The target in this work was a CRM domain-containing protein from Gammaproteobacteria. Its site for the binder, a nanobody, combined an N-terminal helix, a histidine-rich turn leading into a strand, and the C-terminal stretch.

The target sequence was: MELDIQQRRALKAQAHHLKPVILIGQKGLHEALREELENALNHHELVKIKIAADRDSANVIVERLLDMTGATLIQRIGGTATLYRKRPEDL

The starting nanobody, numbered sequentially along its chain, was: QVQLVESGGGLVQPGRSLRLSCAASGYTRRMPFMAWYRQAPGKQRELVASIGYDGGSYYADSVKGRFTISRDNGKNTVYLQMNSLKPEDTAVYYCNVFGTEYWGQGTQVTVSS

This is the structural model for those sequences.
Amino acid sequence: MELDIQQRRALKAQAHHLKPVILIGQKGLHEALREELENALNHHELVKIKIAADRDSANVIVERLLDMTGATLIQRIGGTATLYRKRPEDL
Amino acid sequence: QVQLVESGGGLVQPGRSLRLSCAASGYTRRMPFMAWYRQAPGKQRELVASIGYDGGSYYADSVKGRFTISRDNGKNTVYLQMNSLKPEDTAVYYCNVFGTEYWGQGTQVTVSS
């Protein structure tokens, strides 16, 4: 589902106050980290992550995270990325 | 099914306050992100405020400092405290599950002398 402009502005504003809850290193997304990210998205819907990698590696990691989770990228600032995913309807 | 019921609207004079409530049913656990929208006659529906699970909030510039969104997860209820109301706040106010098509029926707020 695609967010409209007002919704993106709201999520960006809320993201400013978030602290990273997940740290991702050069190894990228492994199974335990994937499970942690999935749980965070299901619980919080809006999740900030810190990527401890060079710019190019971080870009690849972010693209992979979005593809694997189906999340929307709300904001990318420096080494952080904020992802949004609506909680599954089954919950 | 998720159902949203707004209440608390009414006719008030400028400068007065109202508190809107939105009761969300169909959740056995905590509510997700929730939002208040409003729609004035002849205008598009606009996002007024939203609130995340942990209480982080957003406000449209036109209401910032006057309106406060809050939630009570124990009651699955979201509130909009509207202070210092102005005629331009006149609209039907809708509760919404953020990012979804789940809407309440709306509650009318009219601010007039």

Every structure and every gain or loss in binding came from computation, and none was checked by experiment. Each step made one substitution in the template, meaning the best nanobody up to that point.

The first step was D54H, in CDR2, where Asp54 had formed a hydrogen bond with the target's His44. It was predicted to be very harmful. No reliable binding arrangement emerged, perhaps because a bulkier, largely neutral ring was a poorer partner for histidine than a compact carboxylate.

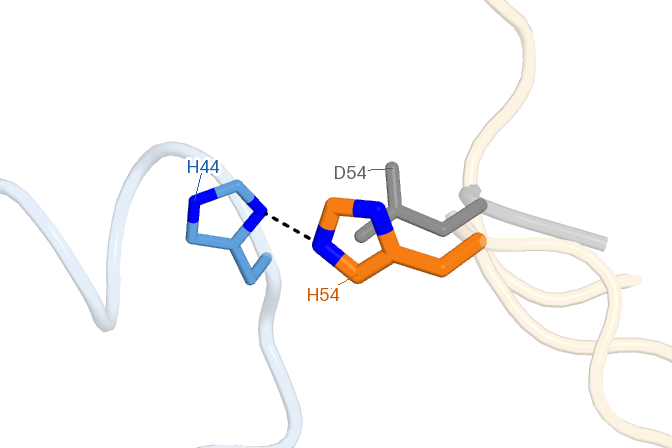
D54H beside the target's His44, with the old side chain in gray, the new one in orange and target residues in blue. In every panel, a dashed line is a polar contact in that particular model; a bond that most other predictions lack is treated as absent in the text.

Next came Y58L, also in CDR2. Tyr58 had rested against Ala10, Ala13 and Gln14 of the target's helix. The prediction was that this would be very harmful, and the variant could not be placed with confidence. Small alanines leave a flat patch on a helix, which a ring probably covered better than a branched chain.

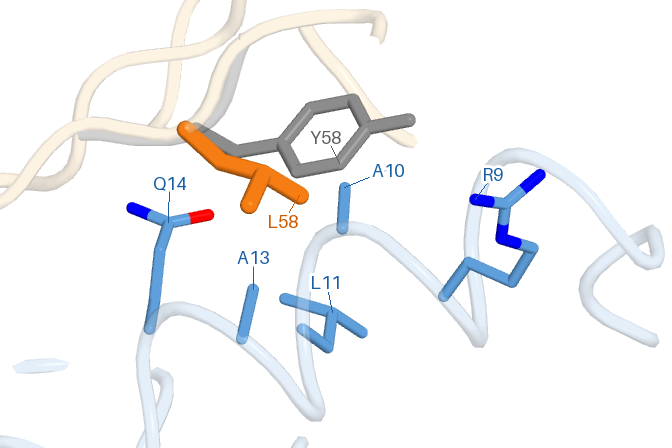
Y58L laid onto the template's pose, with the target's Arg9, Ala10, Leu11, Ala13 and Gln14.

With D54R, arginine replaced the aspartate bonded to the target's His44. This too was predicted to be very harmful, leaving no dependable model of the complex. A long, positive side chain presumably suited the histidine poorly in both size and charge.

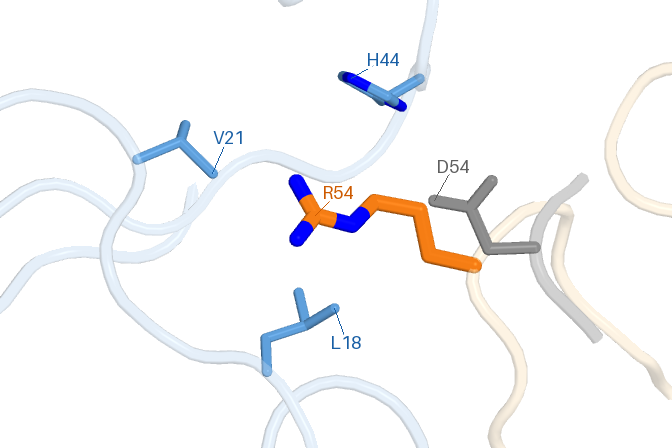
D54R with the target's Leu18, Val21 and His44.

F98L altered CDR3, where Phe98 had nestled among the target's Gln7, Ala10, Leu11 and Tyr84. The substitution came out as very harmful in the prediction. Its contacts could not be established, but leucine is also hydrophobic, so the ring's size and shape likely mattered in spanning the helix and the strand tyrosine.

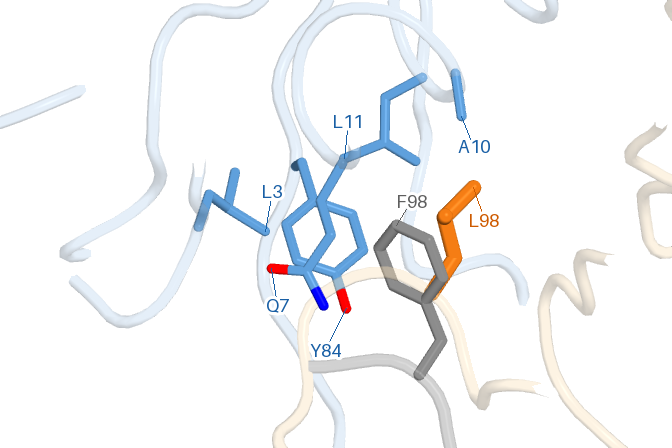
F98L among the target's Leu3, Gln7, Ala10, Leu11 and Tyr84.

Y58V put valine in place of the tyrosine lying along the target's Ala10, Ala13 and Gln14. It was predicted to be very harmful, and again no convincing complex formed. Together with the leucine result, this suggested that a smaller aliphatic group could not replace the broad aromatic face.

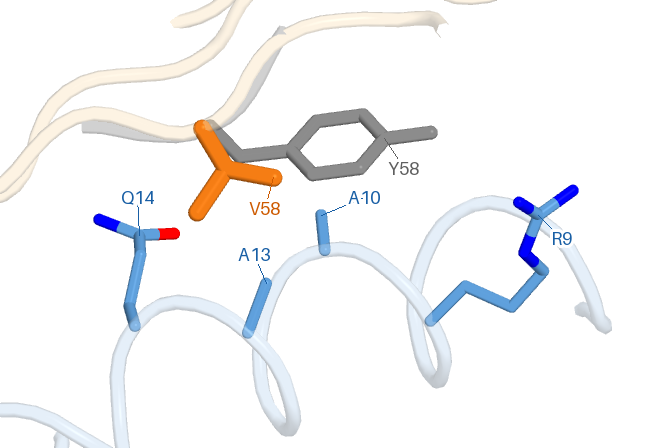
Y58V laid onto the template's pose, with the target's Arg9, Ala10, Ala13 and Gln14.

In CDR1, F33K replaced a phenylalanine that had leaned on the target's Leu11, Glu45 and Leu46, with a backbone hydrogen bond to Glu45. The change was predicted to be harmful. Lysine kept the backbone bond and the Leu11 contact, and bonded to the target's Gln14. The nanobody's Arg45 gained a backbone bond to the target's Gln6, but its Ser50 lost Gln14 and its Phe98 lost Ala10. The long, charged chain may have unsettled its neighbors.

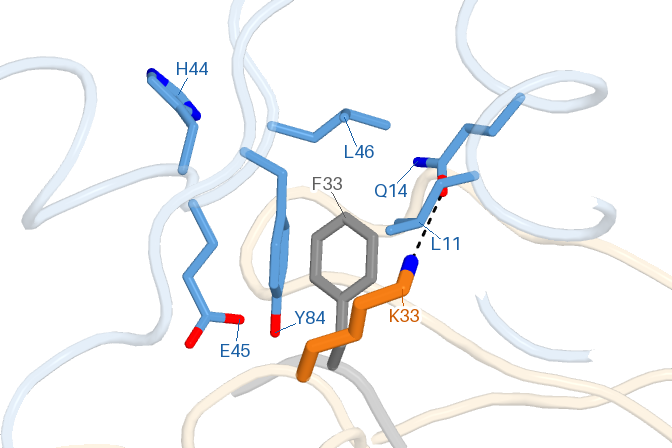
F33K with the target's Leu11, Gln14, His44, Glu45, Leu46 and Tyr84.

Y27M changed a CDR1 tyrosine that had only grazed the target's Arg87. It was predicted to be harmless, with no real gain, so the template stayed. Methionine brushed the target's Leu91, while the nanobody's Val2 reached Leu91 and its Thr28 bonded to the backbone of Asp90. Its Tyr53, however, left the target's His43. These peripheral changes apparently evened out.

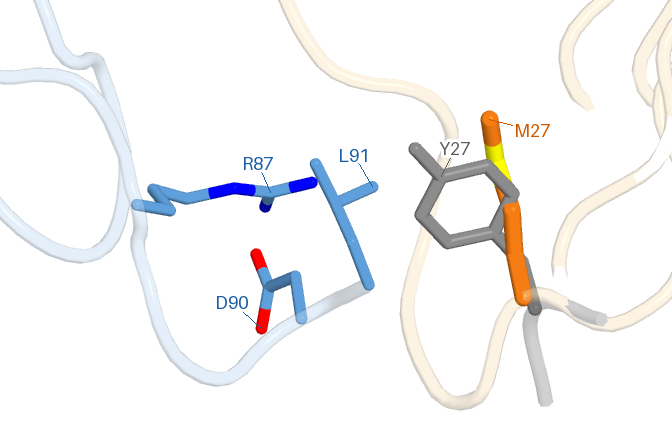
Y27M near the target's Arg87, Asp90 and Leu91.

F33W enlarged the ring that sat against the target's Leu11, Glu45 and Leu46. The prediction marked it as very harmful, and no trustworthy placement was found. The likeliest explanation was that the space between helix and strand could not take an indole.

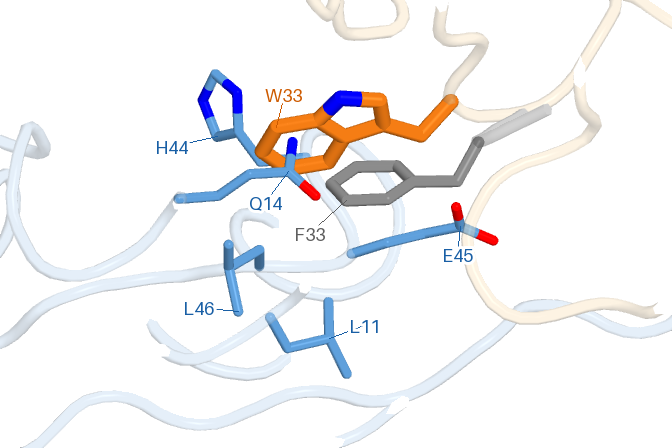
F33W with the target's Leu11, Gln14, His44, Glu45 and Leu46.

D54Y exchanged the carboxylate bonded to the target's His44 for a phenol. This was predicted to be very harmful, with the binding geometry left uncertain. Tyrosine can form hydrogen bonds, but its hydroxyl probably lay too far out to stand in for aspartate.

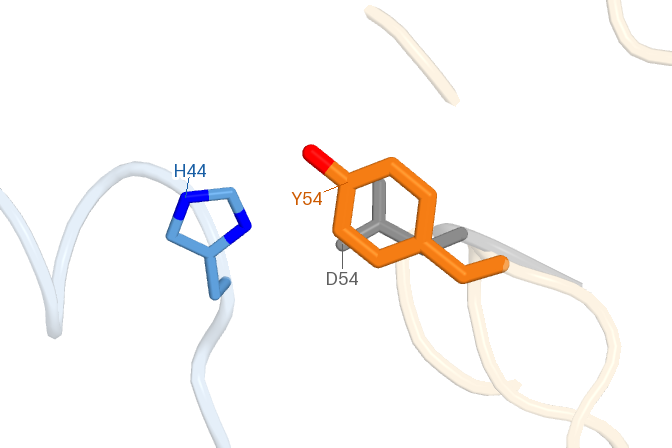
D54Y beside the target's His44.

D54M placed a flexible, nonpolar chain at that same contact with the target's His44. It was predicted to be harmful, though less so than the other replacements there. Methionine lay against His44 without the hydrogen bond, and the nanobody's Tyr53 lost the target's His43. Flexibility may have let it fit, but simple contact seemed a poor substitute for aspartate's polar pairing.

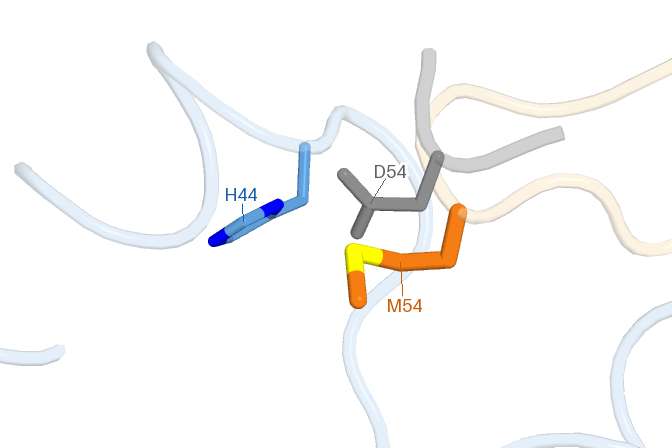
D54M beside the target's His44.

P32H replaced the CDR1 proline that had rested on the target's Arg87. The predicted effect was neutral, and the proline was retained. Histidine lay against the target's His44 and Glu45 and bonded to the His44 backbone, while the nanobody's Arg29 reached Leu91 and its Phe33 reached Tyr84. In exchange, backbone bonds to the target's Arg87 and Glu45 disappeared, as did Tyr53's contact with His43. The gains and losses seemed to cancel.

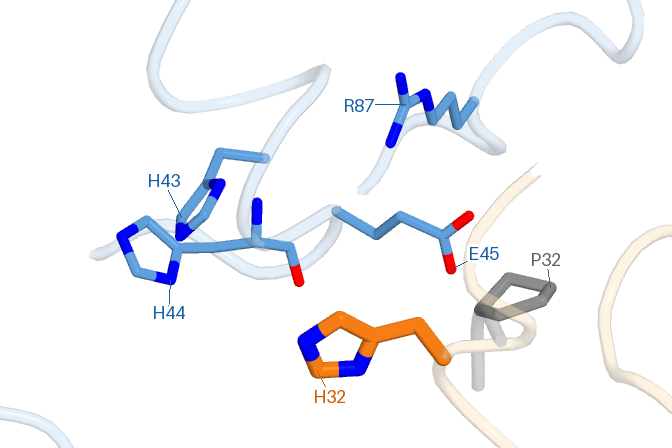
P32H with the target's His43, His44, Glu45 and Arg87.

G99N added a side chain in CDR3, where glycine had only skimmed the target's Met1, Gln7, Tyr84 and Lys86. It was predicted to be helpful, and the variant became the template. Asn99 settled against the target's Leu3 and made a backbone hydrogen bond to Lys86, although the nanobody's Tyr53 lost His43. A modest side chain probably filled unused space and steadied the loop, since glycine leaves a backbone unusually flexible.

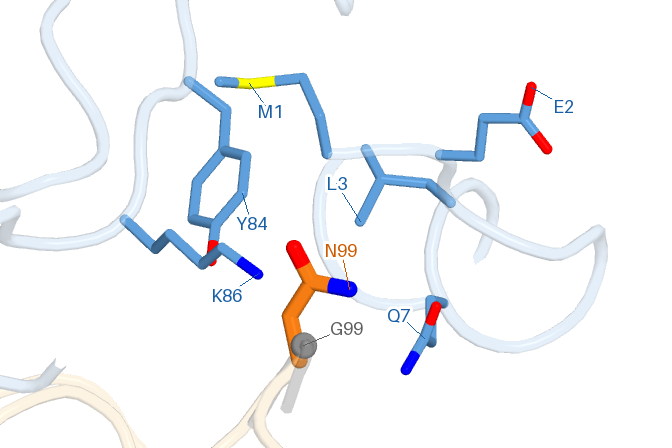
G99N with the target's Met1, Glu2, Leu3, Gln7, Tyr84 and Lys86.

Next door, T100S removed a methyl group from a threonine that now made only glancing contact with the target's Lys86. The substitution was predicted to be harmful. Serine just brushed the target's Met1 and Lys86. Farther away, the nanobody's Tyr53 gained His44, while its Arg30 lost a hydrogen bond to His43. The local contacts did not explain the decline.

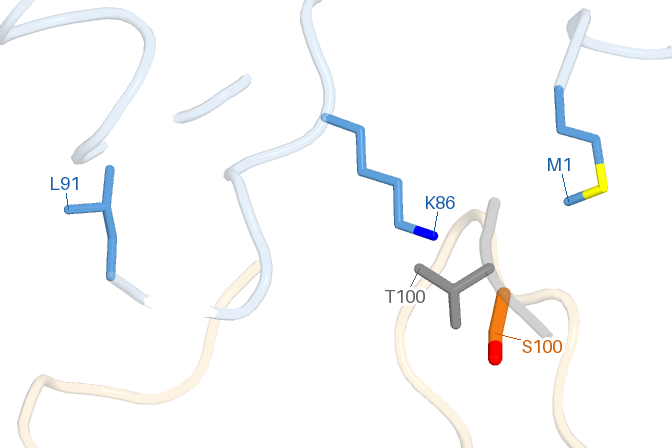
T100S near the target's Met1, Lys86 and Leu91.

I51E introduced a charge in CDR2, at an isoleucine that had scarcely met the target's Gln14. The result was predicted to be very harmful. Glutamate made no more contact than before, but the nanobody shifted on the target and its Tyr58 lost the helix residue Arg9. Position 51 usually points into a nanobody's core, so a charge there may have distorted CDR2.

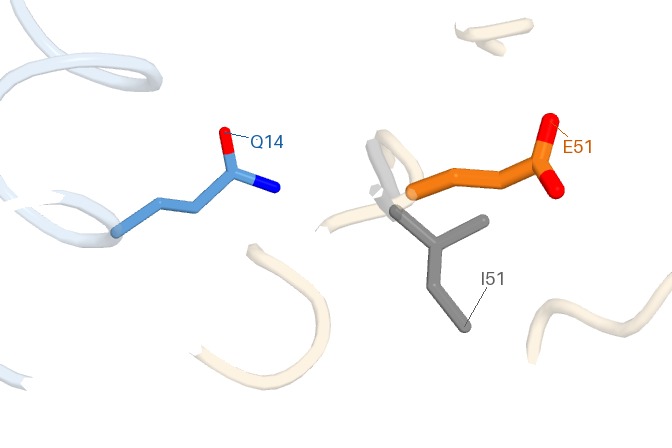
I51E near the target's Gln14.

T100D put an acid in place of the threonine lightly touching the target's Lys86. This was predicted to be harmful. The aspartate ended up near the target's Glu89, where like charges probably repelled. The nanobody's Tyr53 regained His43, but its Pro32 and Tyr58 lost the target's Arg87 and Arg9, respectively.

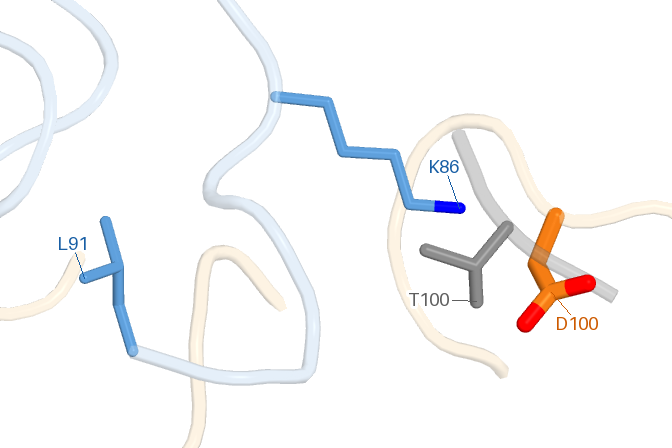
T100D near the target's Lys86 and Leu91.

N99W replaced the asparagine that lay against the target's Leu3 and bonded through its backbone to Lys86. The prediction was very harmful, with no credible bound structure. The gap that accepted asparagine was presumably too narrow for tryptophan.

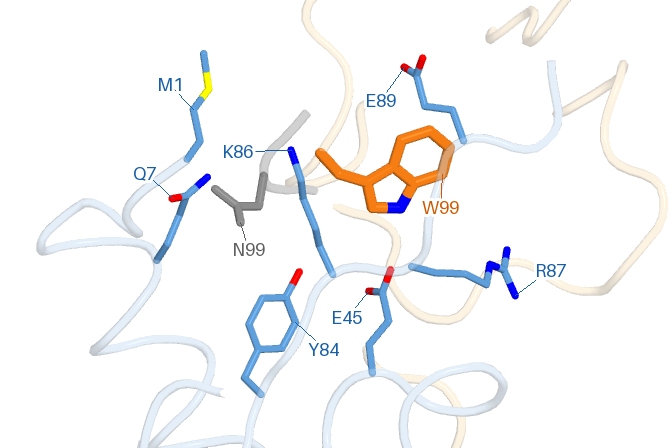
N99W with the target's Met1, Gln7, Glu45, Tyr84, Lys86, Arg87 and Glu89.

F33T shortened the CDR1 residue that, in this template, contacted the target's Leu11, Gln14, Glu45 and Leu46 and bonded through its backbone to Glu45. It was predicted to be very helpful, and was carried forward alongside G99N. Threonine gave up the ring's contacts, but kept the backbone bond and added a side-chain hydrogen bond to Glu45. The nanobody's Tyr53 now lay against the target's His43 and His44, and its Asp54 against His44, while its Arg30 let go of His43. A small hydroxyl-bearing residue likely satisfied the glutamate and let CDR2 sit closer, which the larger lysine and tryptophan could not do.

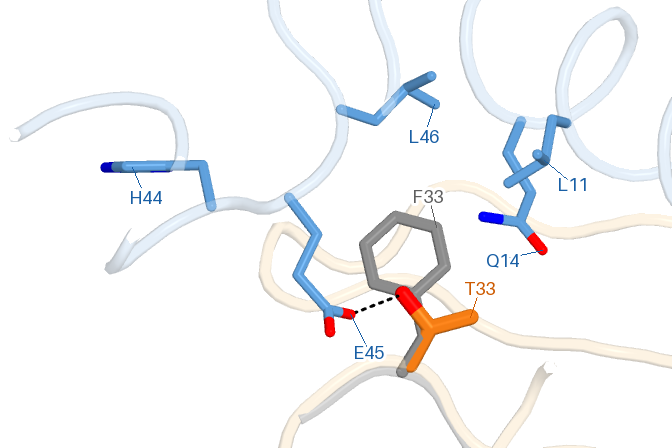
F33T with the target's Leu11, Gln14, His44, Glu45 and Leu46.

Y27E swapped the tyrosine at the fringe of the target's Arg87 for glutamate. It was predicted to be harmful. Glutamate found no lasting partner. The nanobody's Asn99 gained a bond to the target's Tyr84, but Thr33 lost its backbone bond to Glu45, and Tyr53 and Asp54 loosened against the target's histidines. Since methionine had been tolerated, the charge may have disturbed CDR1.

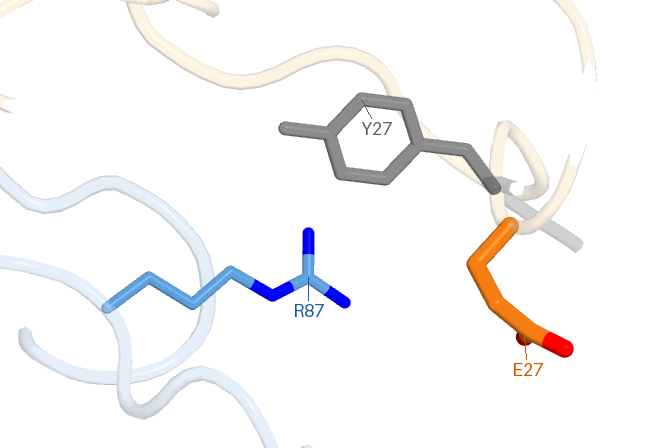
Y27E near the target's Arg87.

T100S was then made in the template carrying Thr33, where Thr100 just skirted the target's Met1 and Lys86. This time it was predicted to be harmless but no improvement, so threonine stayed. Serine made the same faint contacts, suggesting that the methyl group's value depended on the rest of the interface.

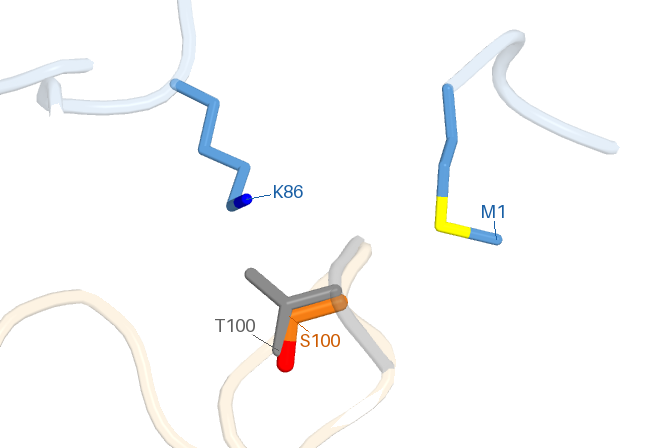
T100S near the target's Met1 and Lys86.

The best design overall combined G99N and F33T. It had a confidently modelled interface and was predicted to bind far better than the starting nanobody.

Its sequence was: QVQLVESGGGLVQPGRSLRLSCAASGYTRRMPTMAWYRQAPGKQRELVASIGYDGGSYYADSVKGRFTISRDNGKNTVYLQMNSLKPEDTAVYYCNVFNTEYWGQGTQVTVSS

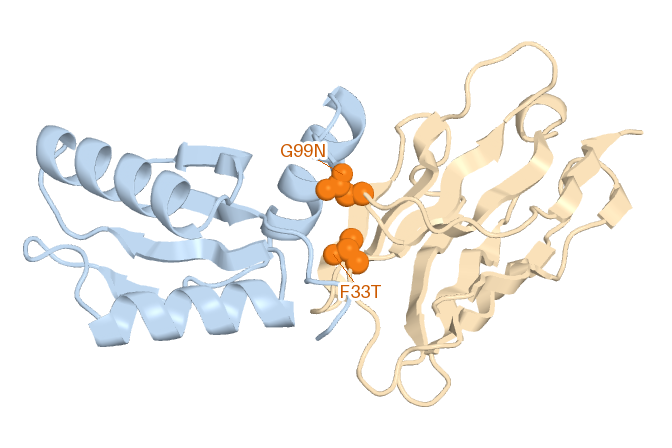
The final complex, with the target in pale blue, the nanobody in pale orange and the side chains that differ from the start as orange spheres.

Along the target's helix, the predictions favored aromatic rings: the nanobody's Tyr58 over Arg9, Ala10 and Ala13, and its Phe98 among Gln7, Ala10, Leu11 and Tyr84. At the target's histidine turn and strand, they favored short polar side chains, with Asp54 bonded to His44 and Thr33 to Glu45. Where the target's two ends approached each other, they favored the compact Asn99, which touched Leu3 and bonded to Met1 and Lys86. Further support came from the nanobody's Leu47 at Gln6, Ser50 at Gln14, Tyr53 at the histidines, Arg30 and Pro32 at Arg87, and Tyr102 at Glu89.

The predictions argued against smaller aliphatic residues at nanobody positions 58 and 98, long or bulky ones at 33, 54 and 99, and acids at 27, 51 and 100. What they favored was flat rings against the target's helix, with small hydrogen-bonding side chains in the tighter spaces beside it.